# A nanobody against a bacterial DUF86 protein

The surface that this nanobody covers on its target, a bacterial DUF86 domain-containing protein, is built mostly from helices, with a few loop residues alongside. It mixes nonpolar side chains with small polar groups and charges of both signs.

Target sequence: MPIEPDDVVLNKAAIIERSLRRVREEYAADPELRNFTHIDAMTLNIERACQAAIDLALHVVSVRHLGMPQSSGDAFKLLNRAGLLSVKISAAMSSMTGFRNIAVHEYQDLSLEVLHSIAEAGWLDLVAFCREMGVEIRI

Starting nanobody (VHH) sequence: QLQLVESGGGLVQAGGSLRLSCTASGSAYGMGWFRQGPGKEREFVAVIRTDDGDTYYVDSVKGRFTISRDNAKNTLYLQMNSLKSEDTAVYYCAAWLNLFSGNRYWGKGTRVTVSS

Here is the predicted structure of the unmutated complex.
Amino acid sequence: MPIEPDDVVLNKAAIIERSLRRVREEYAADPELRNFTHIDAMTLNIERACQAAIDLALHVVSVRHLGMPQSSGDAFKLLNRAGLLSVKISAAMSSMTGFRNIAVHEYQDLSLEVLHSIAEAGWLDLVAFCREMGVEIRI
Amino acid sequence: QLQLVESGGGLVQAGGSLRLSCTASGSAYGMGWFRQGPGKEREFVAVIRTDDGDTYYVDSVKGRFTISRDNAKNTLYLQMNSLKSEDTAVYYCAAWLNLFSGNRYWGKGTRVTVSS
């Protein structure tokens, strides 16, 4: 069931929305991923969107008293156990934390194939996450 | 392991329509279409998220192409209307088991030729 979003949820969803719009703008400007300026801007905004999704999940877990997550992925699992997030979106968001960790800590190891996939398709999981958290965003 | 079989390609006059199909051997979390024109790199065309039906299109096909899926048949469609000569390409079906993993499964392609 959708929940009534509070100001923190709305703020984090707005960050996701702005960041994903920027990912698509940067990808449209360099769809073959040949220009490091566009790649860097795109990667930064993917990371920003991912971080905002993690923050949103952690906030809901906290205010709803759903437990103590030991990792960002735990937050999404707790939302699923509470019936606030579908099993498929919970799994997708847990996979997203793997990318975010590489983007933050191992930037030189980022795969252009993964960047293509995120810009082409992966961002749809973040839109679905926001919808399940009660916020429709438009990219 | 996931097998994708495209069909529906052919020769069509500019302004005409075609409907492409892609049957998957199993479930996918997302499915989409790519195309490769003569002398060009493979380019993204459209994607659909199988759970909720959210879609995204490259700008050059918006309003002309419609991606859809029949969940019961594990079949992806691309309705292509108002075809232009620049739409001439081999069209590939793609599938993702995880959208962030980058693992894309590919079909062998179906050829679309748009004549003047």

Residues are numbered sequentially along each chain, not by an antibody scheme. All structures and outcomes here are computed predictions, plausible but untested by experiment.

In the starting design, the binder reaches the target with its framework and all three complementarity-determining loops (CDR1 to CDR3). Each trial mutates the running best, initially this starting design, and is compared with it.

## Trial 1: F100M

Binder F100, in CDR3, rests against target M96, I118, G122 and L126. The mutation exchanges its aromatic ring for the flexible side chain of methionine.

The variant ranks far worse, and F100 stays. No reliable bound arrangement emerges, so the methionine's contacts cannot be described. Since both residues are nonpolar, hydrophobicity alone seems insufficient here, and size or shape probably matters too.

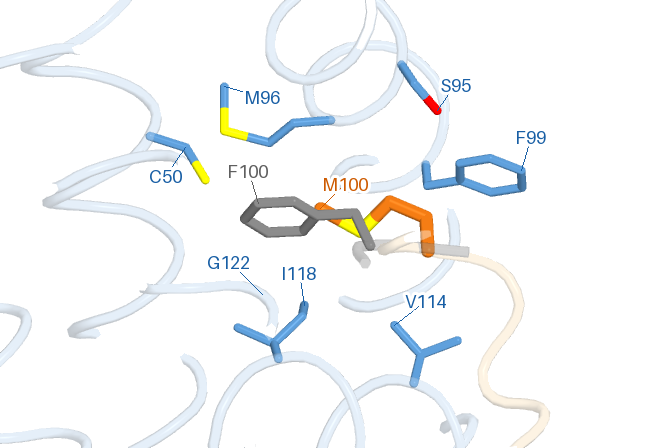
F100M with target M96, I118, G122 and their neighbours, showing the old side chain in gray, the new one in orange and target residues in blue. The close-ups each come from a single predicted structure, whose polar contacts are dashed; the description keeps to bonds found in a majority of the models.

## Trial 2: F100W

The same phenylalanine, lying against target M96, I118, G122 and L126, now becomes tryptophan, which has a larger ring system and an NH group.

This mutation is predicted to strengthen binding greatly, and W100 enters the running best. The indole keeps the earlier contacts, extends to target C50, S95, F99 and D125, and forms a hydrogen bond with D125. Next to it, binder L99 loses its contact with D125. Tryptophan probably fills this largely nonpolar pocket more completely while offering a donor to the nearby aspartate.

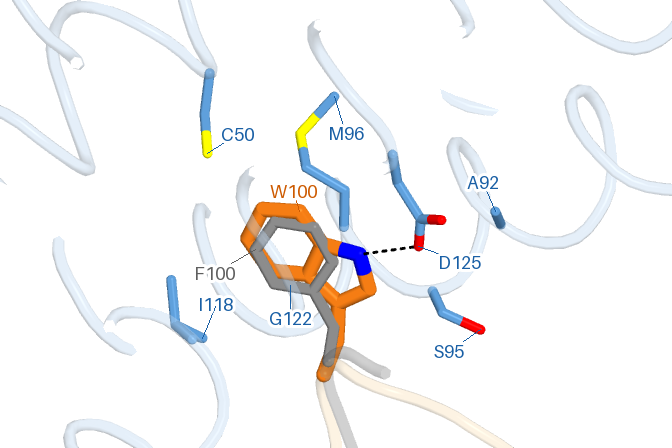
F100W among target C50, S95, M96, I118, G122 and D125.

## Trial 3: Y29F

In CDR1, binder Y29 lies against target D125 and forms a hydrogen bond with it. Phenylalanine retains the ring and omits the hydroxyl.

The change is predicted to be harmful and is not kept. F29 loses both the bond and the packing with D125, and only grazes target K88. The hydroxyl appears to supply a useful polar link that also holds the ring in place.

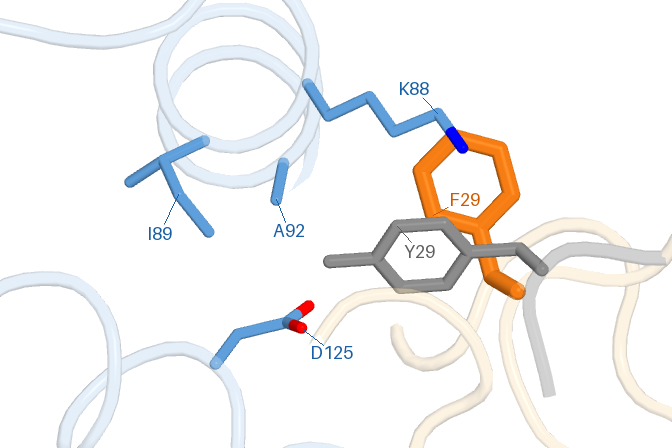
Y29F beside target K88, I89, A92 and D125.

## Trial 4: L99N

Binder L99, in CDR3, covers target A121 and G122 and makes a backbone hydrogen bond to S117. Asparagine puts a polar amide of similar size in its place.

The mutant underperforms by a wide margin in silico, so leucine remains. N99 preserves those contacts and adds a hydrogen bond to target D125, while binder W100 stops packing against that aspartate. A likely explanation is that the new bond cannot repay the cost of stripping water from an amide over a nonpolar surface.

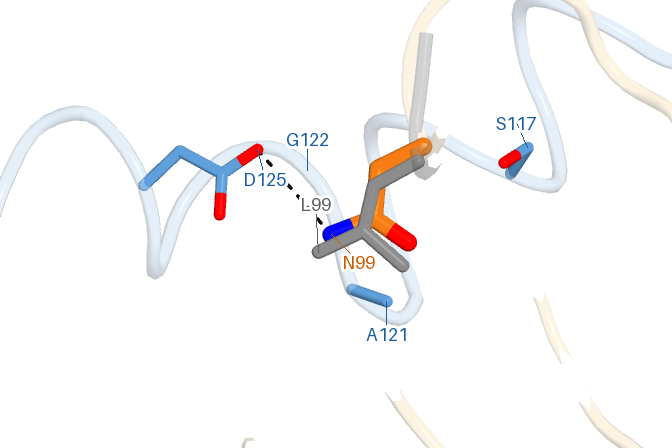
L99N with target S117, A121, G122 and D125.

## Trial 5: Y56K

At the far edge of CDR2, binder Y56 leans on target R24 and W123. Lysine replaces its ring with a flexible, positively charged chain.

Binding is predicted to weaken sharply, and the running best is unchanged. K56 still touches W123, but the packing against R24 gives way to a close approach of like charges. Both repulsion and the loss of the ring may contribute.

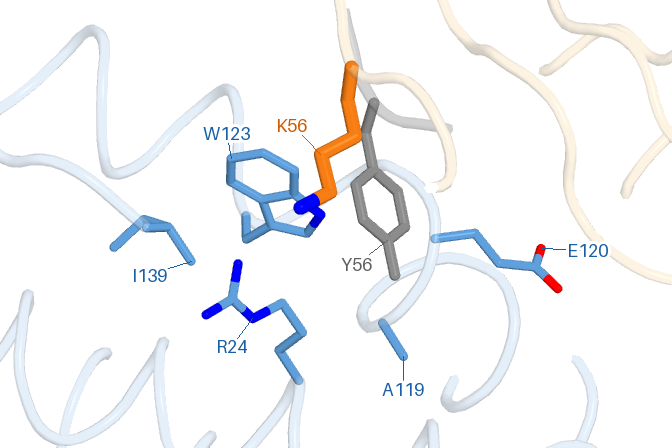
Y56K near target R24, E120 and W123.

## Trial 6: Y56L

Leucine, uncharged and branched, now replaces the same tyrosine against target R24 and W123.

This variant also ranks far worse, and Y56 is retained. L56 contacts W123 but no longer R24. Because leucine brings no charge, repulsion cannot account for both results at this position. The shared loss is a flat phenolic ring, which probably suits the broad faces of arginine and tryptophan better than either aliphatic chain.

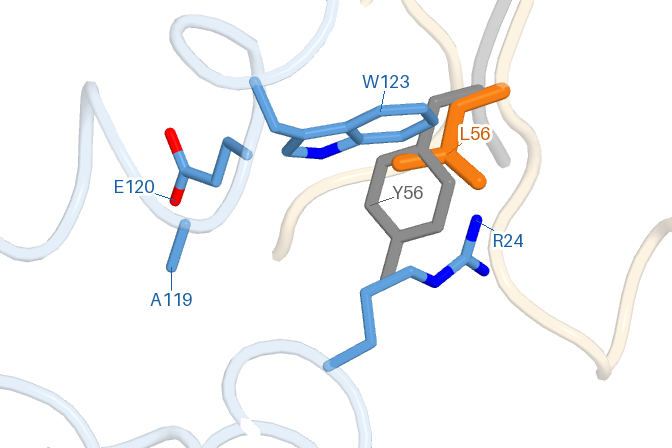
Y56L near target R24, A119, E120 and W123.

## Trial 7: S101M

Binder S101, in CDR3, makes only glancing contact with target V114. Methionine lengthens the side chain and removes its hydroxyl.

The mutation is predicted to be very harmful and is discarded. M101 likewise just brushes V114, so the contacts do not explain the result. An effect on the shape of the loop carrying W100 is one possibility.

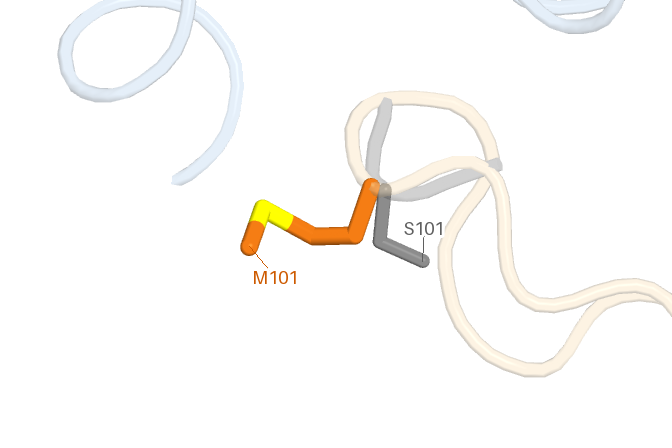
S101M, with no target residue near enough to be drawn.

## Trial 8: W100Y

Binder W100 sits among target C50, S95, M96, F99, I118, G122, D125 and L126, with a hydrogen bond to D125. Tyrosine is also an aromatic donor, with a smaller ring and a differently placed polar group.

The design ranks far worse, leaving W100 in place. As with methionine, the bound arrangement is too uncertain to interpret. Aromaticity and a donor are apparently not enough, which suggests that the pocket favors the particular outline of an indole.

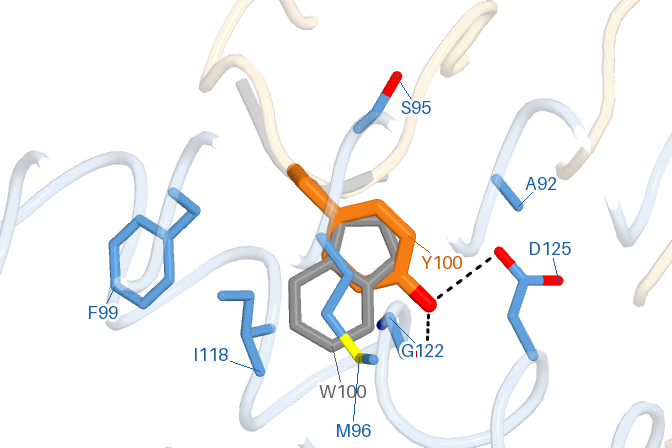
W100Y among target S95, M96, F99, I118, G122 and D125.

## Trial 9: R49L

In CDR2, binder R49 touches target L124 and forms a salt bridge with D125. Leucine removes the charge while retaining a hydrocarbon surface.

The substitution is predicted to be harmless but offers no clear gain, so R49 stays. L49 keeps the L124 contact without the salt bridge. Elsewhere, binder Y29 gains contact with target K88, binder D52 switches its salt bridge from target R131 to K88, and binder D51 loses its own bridge to K88. These rearrangements may offset the loss, or the arginine's bridge may contribute little.

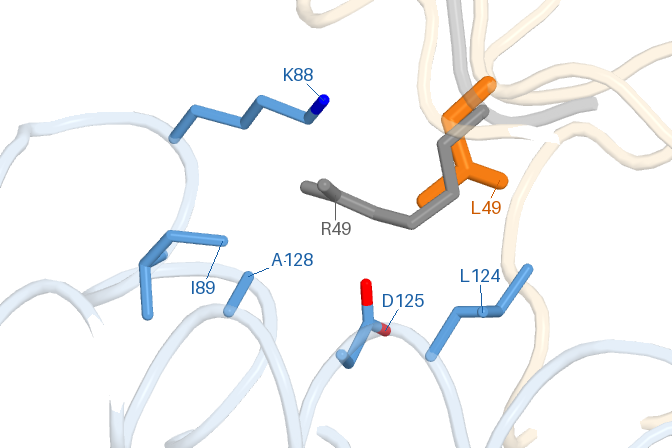
R49L with target K88, L124, D125 and A128.

## Trial 10: D54I

Binder D54, also in CDR2, pairs with target R131 in a salt bridge. The mutation introduces a branched, nonpolar isoleucine.

It is predicted to weaken binding and is not carried forward. I54 settles against target L124, but R131 loses its bridges to both this position and binder D52. The added nonpolar contact seems a poor exchange for that charge pairing.

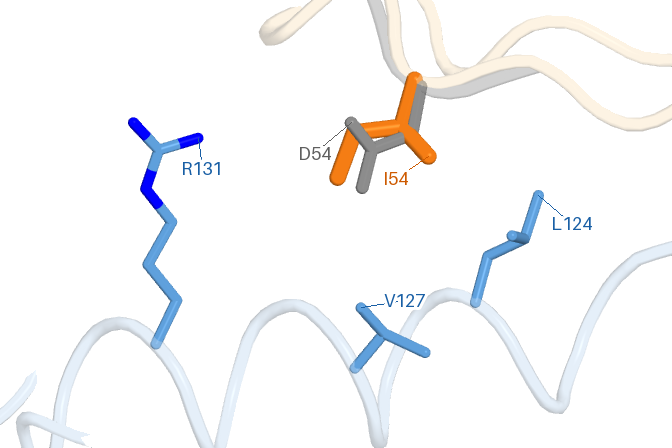
D54I beside target L124, V127 and R131.

## Trial 11: L99F

Binder L99, which lies over target A121 and G122 with a backbone hydrogen bond to S117, becomes phenylalanine.

The variant outperforms the running best in silico and replaces it, carrying both F99 and W100. Binder F99 has the same partners as the leucine. Meanwhile, binder W100 loses its packing against target D125 but keeps the hydrogen bond, and binder R49 comes close to the like charge of target R131.

These shifts do not explain the gain. Plausibly, a flat nonpolar ring covers the small alanine and glycine more fully than leucine, without asparagine's desolvation cost. The same W100 contact disappears with L99N, so its loss is unlikely to explain that earlier result alone.

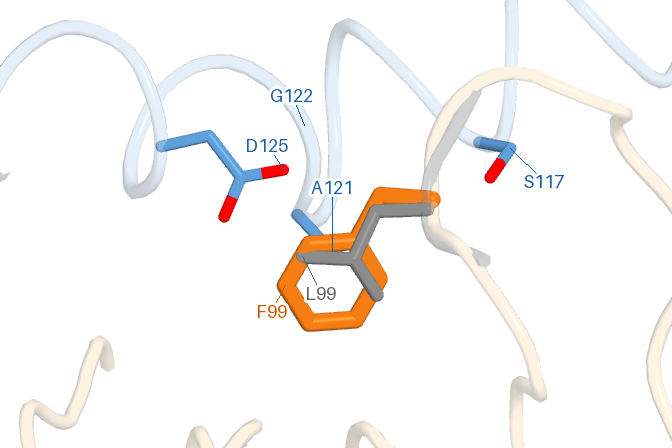
L99F with target S117, A121, G122 and D125.

## Trial 12: Y29R

Binder Y29 still rests on target D125 and shares a hydrogen bond with it. Arginine substitutes a long, positively charged side chain.

The mutant ranks worse, and tyrosine is kept. R29 forms a salt bridge with D125 but lacks the ring's packing. Binder W100 regains its packing against D125, while binder D51 no longer nestles against target K88. Together with Y29F, this suggests that the position benefits from a ring and a donor in the same side chain.

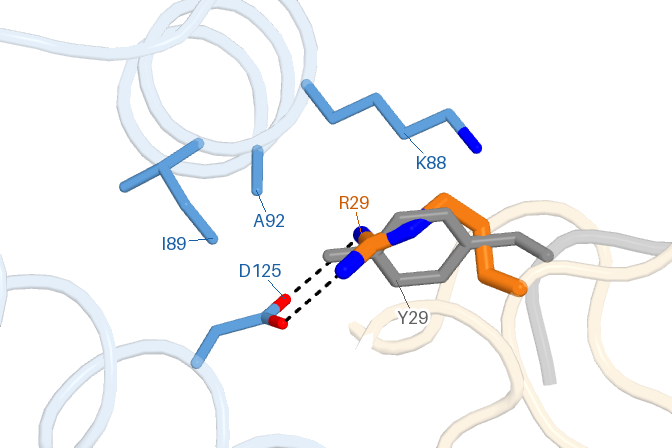
Y29R beside target K88, I89, A92 and D125.

## Trial 13: D51E

In CDR2, binder D51 lies against target K88 and forms a salt bridge with it. Glutamate carries the same charge one methylene farther out.

The ranking is essentially unchanged, and D51 remains. E51 preserves the salt bridge but loses the close packing. The flexible lysine can probably accommodate either length of acid.

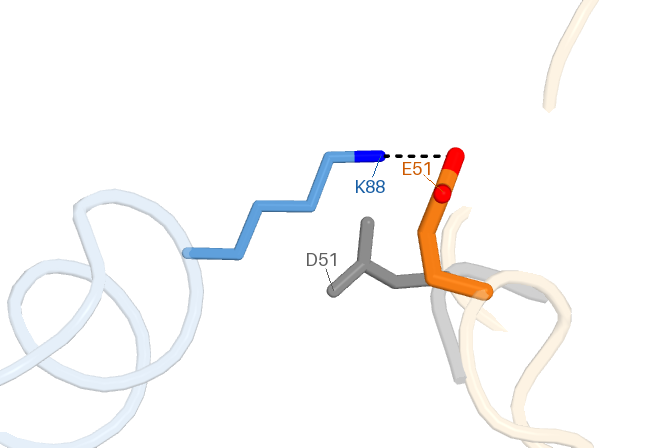
D51E next to target K88.

## Trial 14: V47L

Binder V47, on the strand leading into CDR2, touches target A121. Leucine adds a carbon and moves the branch point away from the backbone.

A large loss of binding strength is predicted, so valine stays. L47 keeps the A121 contact and also reaches target L124, which gives no evident reason for the decline. The longer side chain may crowd a closely fitted part of the interface.

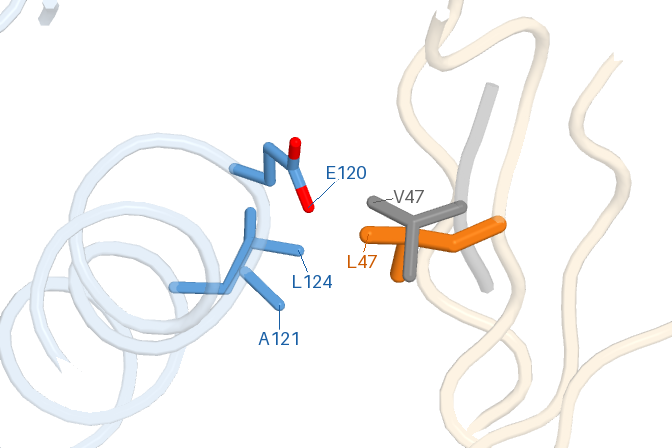
V47L with target E120, A121 and L124.

## Trial 15: S101T

Binder S101, only just in contact with target V114, becomes threonine, which keeps the hydroxyl and adds a methyl group.

The mutation is predicted to be harmless, with no clear benefit, and serine is retained. T101 touches V114 just as lightly. Set beside S101M, the result suggests a preference for a small or hydroxyl-bearing residue, perhaps for the sake of the loop itself.

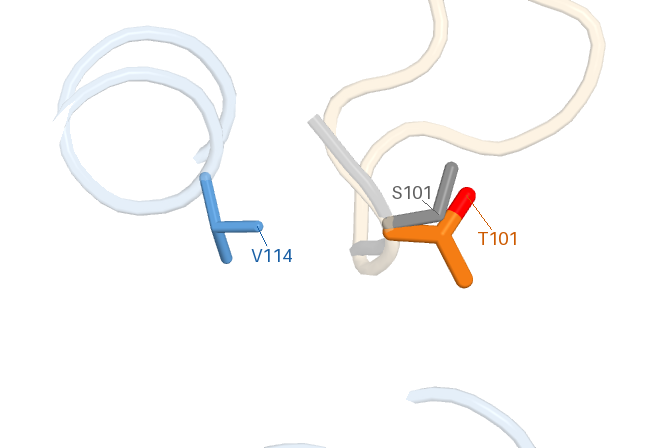
S101T next to target V114.

## The resulting design: L99F/F100W

The best design overall carries L99F/F100W. It ranks far better than the starting nanobody, and its interface is predicted with confidence. F100W provides the large step, and L99F adds a further gain on that background.

Final sequence: QLQLVESGGGLVQAGGSLRLSCTASGSAYGMGWFRQGPGKEREFVAVIRTDDGDTYYVDSVKGRFTISRDNAKNTLYLQMNSLKSEDTAVYYCAAWLNFWSGNRYWGKGTRVTVSS

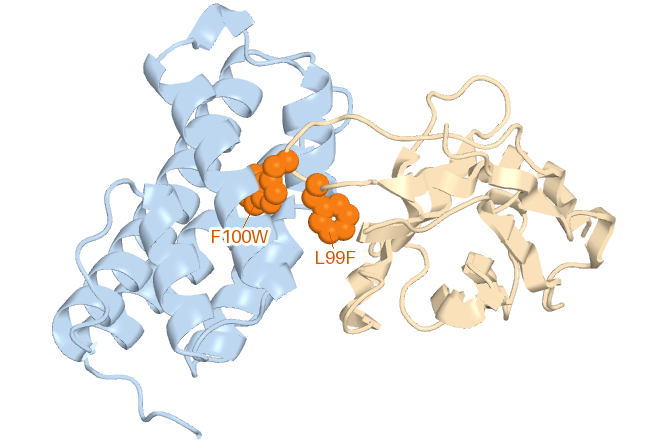
The whole final complex, with the target in pale blue, the binder in pale orange and the side chains changed by L99F/F100W as orange spheres.

## What this target wants from a binder

Above all, the predictions favor tryptophan at binder position 100, filling the pocket around target M96, F99, I118 and L126 and donating a hydrogen bond to D125. Beside it, position 99 does best with phenylalanine over target A121 and G122. Tyrosine is preferred at binder position 29, against target D125, and at position 56, against target W123 and R24. In the final model, Y56 also forms a hydrogen bond with R24.

Among the charged residues, the predictions favor an acid at binder position 54, facing target R131. Position 51 accepts either acid opposite target K88, and position 49 tolerates leucine in place of arginine. Other contacts remain untested by mutation, including binder F34, F44 and R104 with target E120, and binder W96 with target S117 and A121.

The changes to avoid, as modelled, are methionine or tyrosine at binder position 100, a polar amide at 99, loss of either tyrosine at 29 or 56, a nonpolar replacement at 54, and longer side chains at 47 or 101, where compact residues fare better.